The target was a DUF1902 domain-containing protein.

Target sequence: MFKPSVLKFANPFNVEVCHDQEENVWVAQCDDLGLVTEAETYEELTERVWEIAPDLFEMNGFIGNPARIRLSFTQEQSYQDRIAL

Starting minibinder sequence: SLLAALKRILREIDSPEAAYRQAARATEEAIEEARREIPSPIGFERRKRILLQLFEIFQLLLRKREAARQ

Folding the sequences together gives this model.
Amino acid sequence: MFKPSVLKFANPFNVEVCHDQEENVWVAQCDDLGLVTEAETYEELTERVWEIAPDLFEMNGFIGNPARIRLSFTQEQSYQDRIAL
Amino acid sequence: SLLAALKRILREIDSPEAAYRQAARATEEAIEEARREIPSPIGFERRKRILLQLFEIFQLLLRKREAARQ
């Protein structure tokens, strides 16, 4: 069901984020785009992802305007990870 | 950083063959530096994949630049 005044756009690409404690870097991966990158801070990481994602979009043959891609950044943490068992 | 260097090459080097060679050399140099500085095999392989990804993006952008010049 859609409202007539709302356009439905493609779902955002999911960029999974983690911190590699051994190398002390933040890592981003997006399998659908073939994207992998890293940076010293989370802010730098998101900037780098946005710098390269539009080009990777075109390289993978996706149809659409690369300037309008949407990204969702997720980092999952379980309750068990939090409690440090 | 390699990304900054590749952007500069694309902007400043008119010859596509020269731009490709400079970008390939810059990428190889970045990989060799990473090999010396990153002792973790997993960390090095991730960095190498990142650097090669940047070079592939460069090649795409170079092809687009040359097509626009036609």

All structures and binding effects described here were predicted by computation, and none was measured in an experiment.

## Mutant 1: I57V/L61F

Relative to the starting design, I57V/L61F made the predicted interaction with the target far weaker. In the binder's third helix, I57 had rested against target I52, D55 and L56, while L61 only grazed D55. Valine shortened a well-engaged side chain and phenylalanine enlarged a peripheral one. The mutant could not be placed reliably on the target, and either mutation might have been responsible. The starting design remained the current lead.

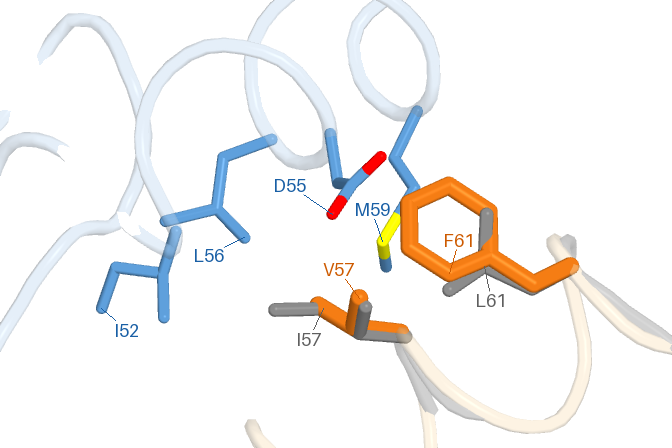
I57V/L61F laid onto the earlier design's pose, with old side chains in gray, new ones in orange and target I52, D55, L56 and M59 in blue. Each close-up shows one of several predicted models, with close polar atoms joined by dashes; the text follows the consensus of the predictions, so the two can differ.

## Mutant 2: Q53D

Q53D was a large loss for predicted binding. Binder Q53, also in helix 3, had hydrogen-bonded to the backbone of target V36, a strand residue, and leaned on L56. No dependable binding mode emerged with aspartate, which is shorter, negatively charged and lacks an amide donor. The site probably relied on glutamine's reach and hydrogen bonding together.

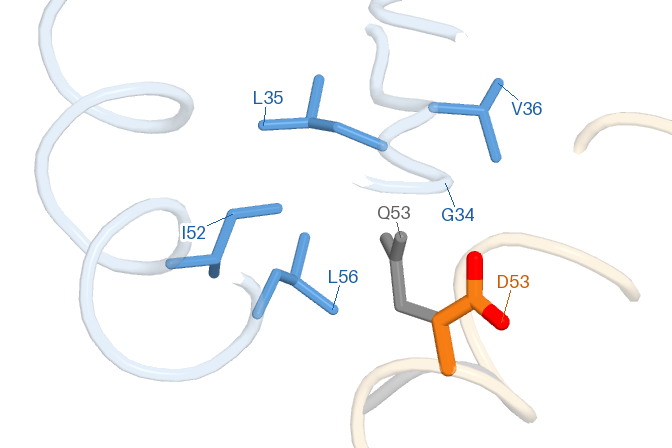
Q53D overlaid on the earlier pose, with target G34, L35, V36, I52 and L56.

## Mutant 3: I42A/G43R

With I42A/G43R, the modelled interaction was severely undermined. Early in helix 3, binder position 42 made no lasting target contact before or after. G43 had only brushed target E23, whereas R43 formed salt bridges with E22 and E23 in a target loop. Meanwhile, binder R46 lost its packing against target V36. These contacts did not readily explain so large a decline, but new salt bridges were evidently no guarantee of improvement.

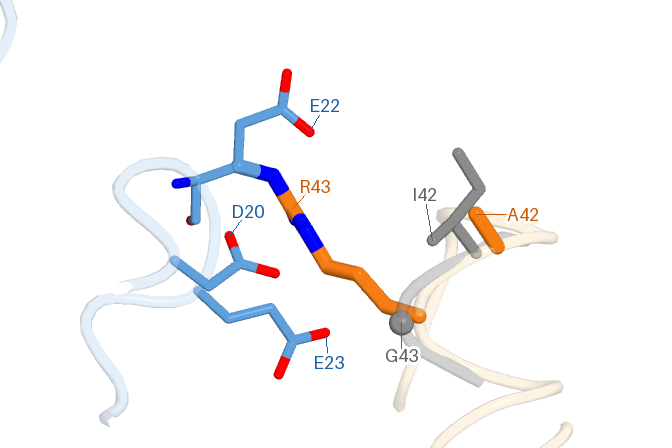
I42A/G43R, with target D20, E22 and E23.

## Mutant 4: L3F/I57M

L3F/I57M was computed to reduce affinity sharply. Binder L3, in helix 1, had touched target R48, and I57 had fitted against the target helix. Phenylalanine added bulk, while methionine replaced a branched side chain with a longer, flexible one. Either could have disturbed the fit, but the modelled complex was too uncertain to show how.

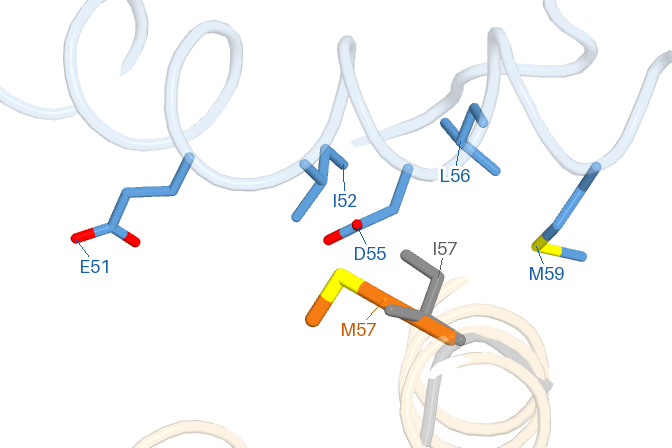
I57M superimposed on the earlier pose, with target E51, I52, D55, L56 and M59.

## Mutant 5: I57V

Compared with the current lead, I57V alone left the predicted interaction much weaker. Valine is just one carbon smaller than isoleucine, yet the binder no longer had a well-defined position on the target. This suggested that the patch around target I52, D55 and L56 needed close filling. It also showed that I57V could cause a drop like that of mutant 1 without L61F.

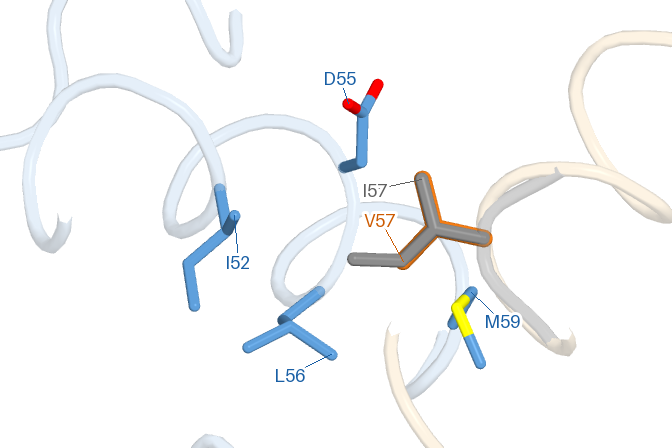
I57V laid onto the earlier pose, with target I52, D55, L56 and M59.

## Mutant 6: I57T

I57T came at a heavy cost to predicted binding. Threonine resembles valine in size and branching but carries a hydroxyl, an unpromising partner for the hydrophobic target residues I52 and L56. No trustworthy complex resulted. Given the valine result, lost volume may have been enough, regardless of polarity.

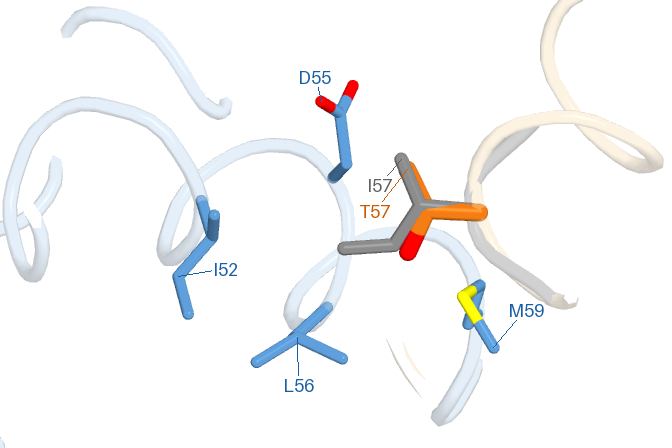
I57T overlaid on the earlier pose, with target I52, D55, L56 and M59.

## Mutant 7: R47V

Due to R47V, the computed interaction was badly weakened. Binder R47, in helix 3, had formed a salt bridge with E38 on a target strand. Valine has neither the charge nor the length for that pairing, and the binder's placement became uncertain. The bridge was plausibly an important anchor, although valine also suits helices less well.

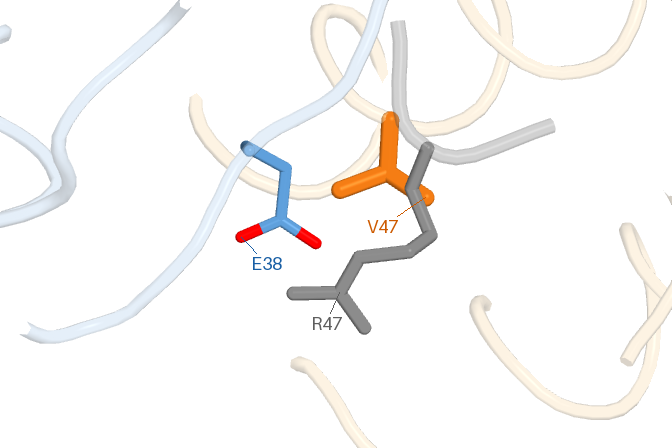
R47V, with target E38.

## Mutant 8: R47K/Q53I

R47K/Q53I was predicted to be a strongly affinity-reducing change. Lysine kept the positive charge that had paired with target E38, though with less reach than arginine. Isoleucine could not replace glutamine's side-chain hydrogen bond to the target V36 backbone. With two mutations and no reliable bound structure, their contributions could not be separated.

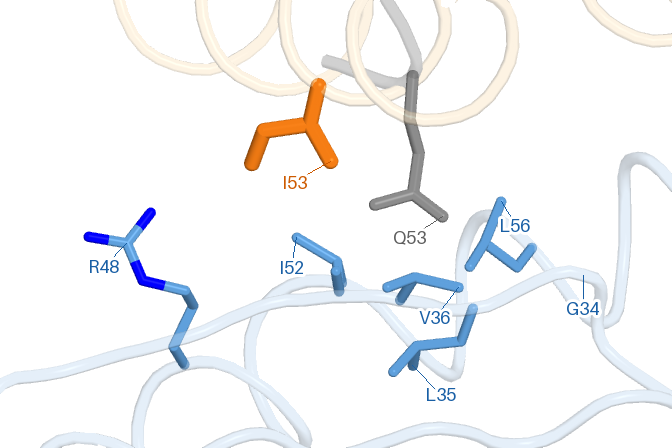
Q53I, with target G34, L35, V36, R48, I52 and L56.

## Mutant 9: R47K/I57Y

Against the current lead, R47K/I57Y made the modelled interaction far weaker. Lysine again altered the partner of target E38, while tyrosine brought a large ring to the position facing I52, D55 and L56. Crowding was a possible cause, but the binding mode was unresolved and lysine may have contributed.

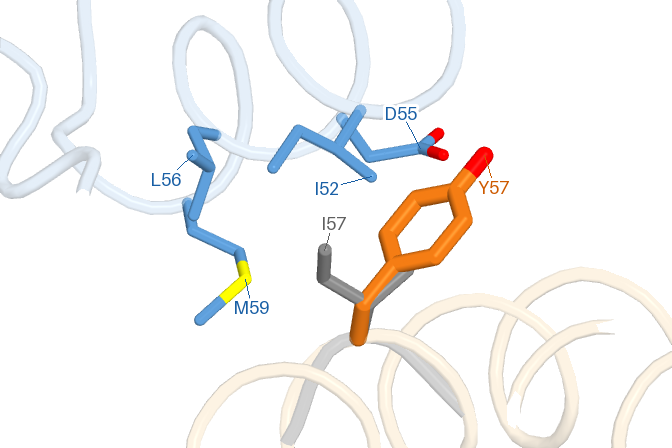
I57Y superimposed on the earlier pose, with target I52, D55, L56 and M59.

## Mutant 10: R47E/E56H

R47E/E56H was a major loss for computed binding. Binder E56 had only skimmed target M59, whereas R47E reversed the charge facing target E38. Repulsion in place of a salt bridge seemed the likelier explanation, although no convincing complex was obtained and histidine's effect was not isolated.

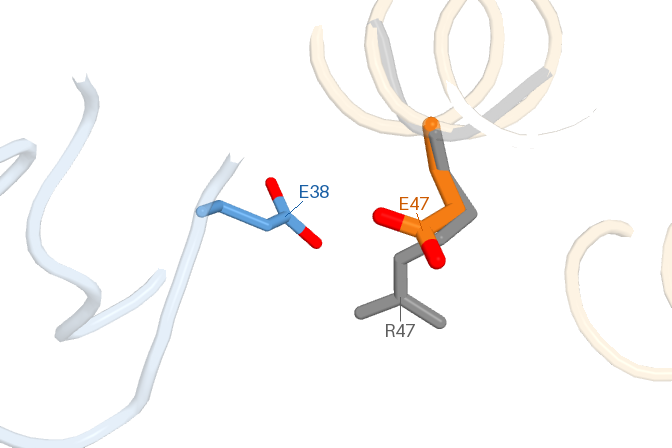
R47E laid onto the earlier pose, with target E38.

## Mutant 11: P16A

Due to P16A, the predicted interaction was reinforced. Position 16 lay in the binder's second helix, and neither proline nor alanine made a sustained target contact there, so contacts did not explain the gain. Replacing proline's rigid ring may have subtly adjusted the binder's own fold. This mutant became the current lead.

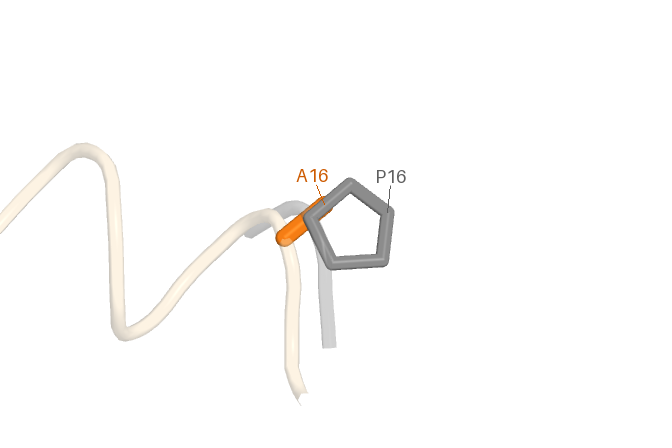
P16A, with no target residue near enough to be drawn.

## Mutant 12: Q53M

Added to the P16A lead, Q53M greatly reduced predicted affinity. Methionine still touched target V36, but the backbone hydrogen bond and the contact with L56 disappeared, as did packing between binder R46 and target V36. Since methionine roughly matches glutamine in size, the missing amide was the likely cause. The mutation was not kept.

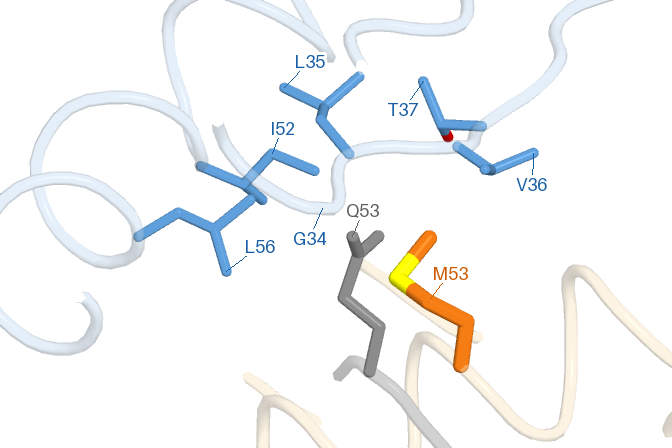
Q53M, with target G34, L35, V36, T37, I52 and L56.

## Mutant 13: Q53L

Relative to the current lead, Q53L made the expected interaction much weaker. Leucine's side chain cannot hydrogen-bond to the target V36 backbone, and the binder found no clear docking position. Every replacement tried for Q53 had removed its amide, supporting the inference that this part of the strand needed a specific polar partner.

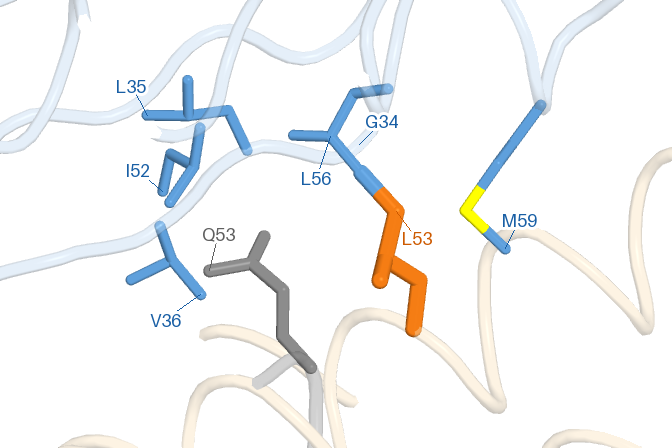
Q53L, with target G34, L35, V36, I52, L56 and M59.

## Mutant 14: E37R/L54D

E37R/L54D was a gain for predicted binding. Binder L54, in helix 3, had scarcely reached target I52, whereas D54 formed a salt bridge with target R48. Binder position 37, in helix 2, had no persistent target contact in either form. Trading a little-used hydrophobic side chain for a charge pair offered a plausible explanation, but neither mutation was tested alone. Both joined P16A in the current lead.

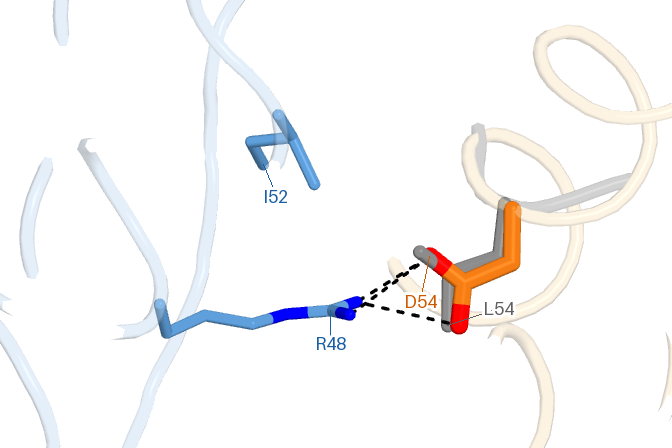
L54D, with target R48 and I52.

## Mutant 15: L60W

With L60W, the modelled interaction was strengthened. In the current lead, L60 of helix 3 had lain against target D55, E58 and M59. Tryptophan kept the packing with E58 and M59 and added a hydrogen bond to E58. Elsewhere, binder I57 gained contact with target M59, while binder R46 lost contact with target V36. The indole ring probably suited this spot by combining a broad surface with a hydrogen-bond donor. L60W was carried forward.

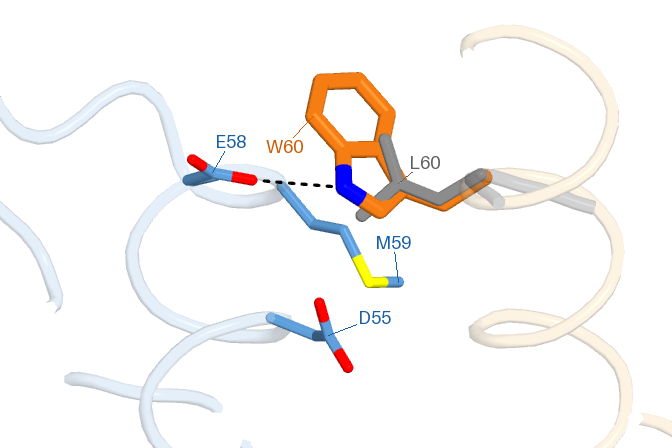
L60W, with target D55, E58 and M59.

## Mutant 16: S40T/R46D

S40T/R46D lowered the computed affinity steeply. S40, in a binder loop, had only lightly touched target E22 and E23. R46, in helix 3, had formed salt bridges with target D20 and E38 and rested against V27. Aspartate would be expected to repel those acidic partners, making R46D the likelier cause, though it was not isolated and the complex could not be modelled with confidence. Neither mutation was kept.

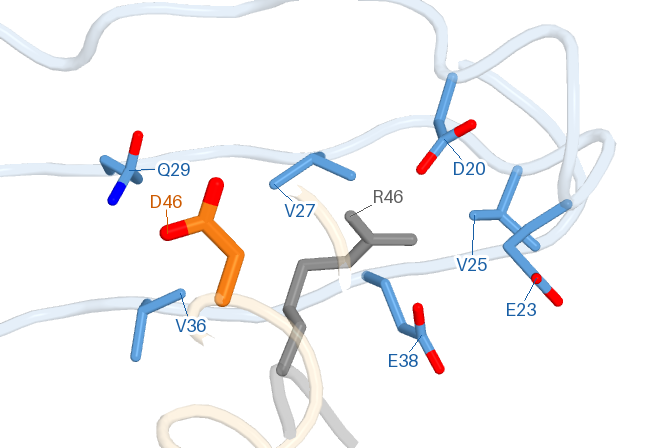
R46D, with nearby target residues including D20, V27, V36 and E38.

## What the predictions favored

The best design was mutant 15, carrying P16A/E37R/L54D/L60W. Its predicted binding was far better than that of the starting design, and its interface was modelled with confidence.

Final sequence: SLLAALKRILREIDSAEAAYRQAARATEEAIEEARRRIPSPIGFERRKRILLQDFEIFQWLLRKREAARQ

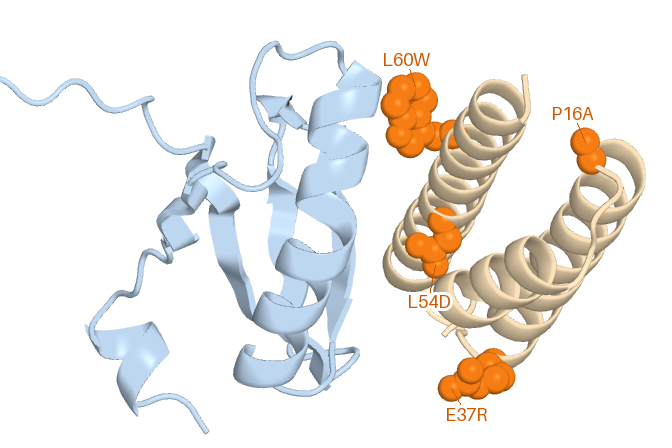
The whole final complex, with the target in pale blue, the binder in pale orange and side chains that differ from the start as orange spheres.

The predictions favored a binder whose third helix engaged both the strands and the helical surface of the target. On the strand side, this meant arginines at binder positions 46 and 47 facing the acidic patch of target D20 and E38, and glutamine at 53 bonding to the target V36 backbone. Binder R49 and I50 also packed against that strand, although neither was varied.

On the helical side, the preferred binder residues were isoleucine at 57, against target I52, D55, L56 and M59, and tryptophan at 60, beside target E58 and M59. Aspartate at 54, facing target R48, was favored together with E37R, and alanine at 16 helped without a steady target contact. Binder L3 and K7 met target E51, and binder K64 paired with target E58, but their individual importance was not established.

The changes to avoid, according to the predictions, were replacing the amide of binder Q53, shrinking I57 and giving up the long, positive side chain of R47. Reversing the charge of R46 or R47, substituting lysine at 47, and putting methionine or tyrosine at 57 or arginine at 43 also looked risky, though each was seen only alongside another mutation.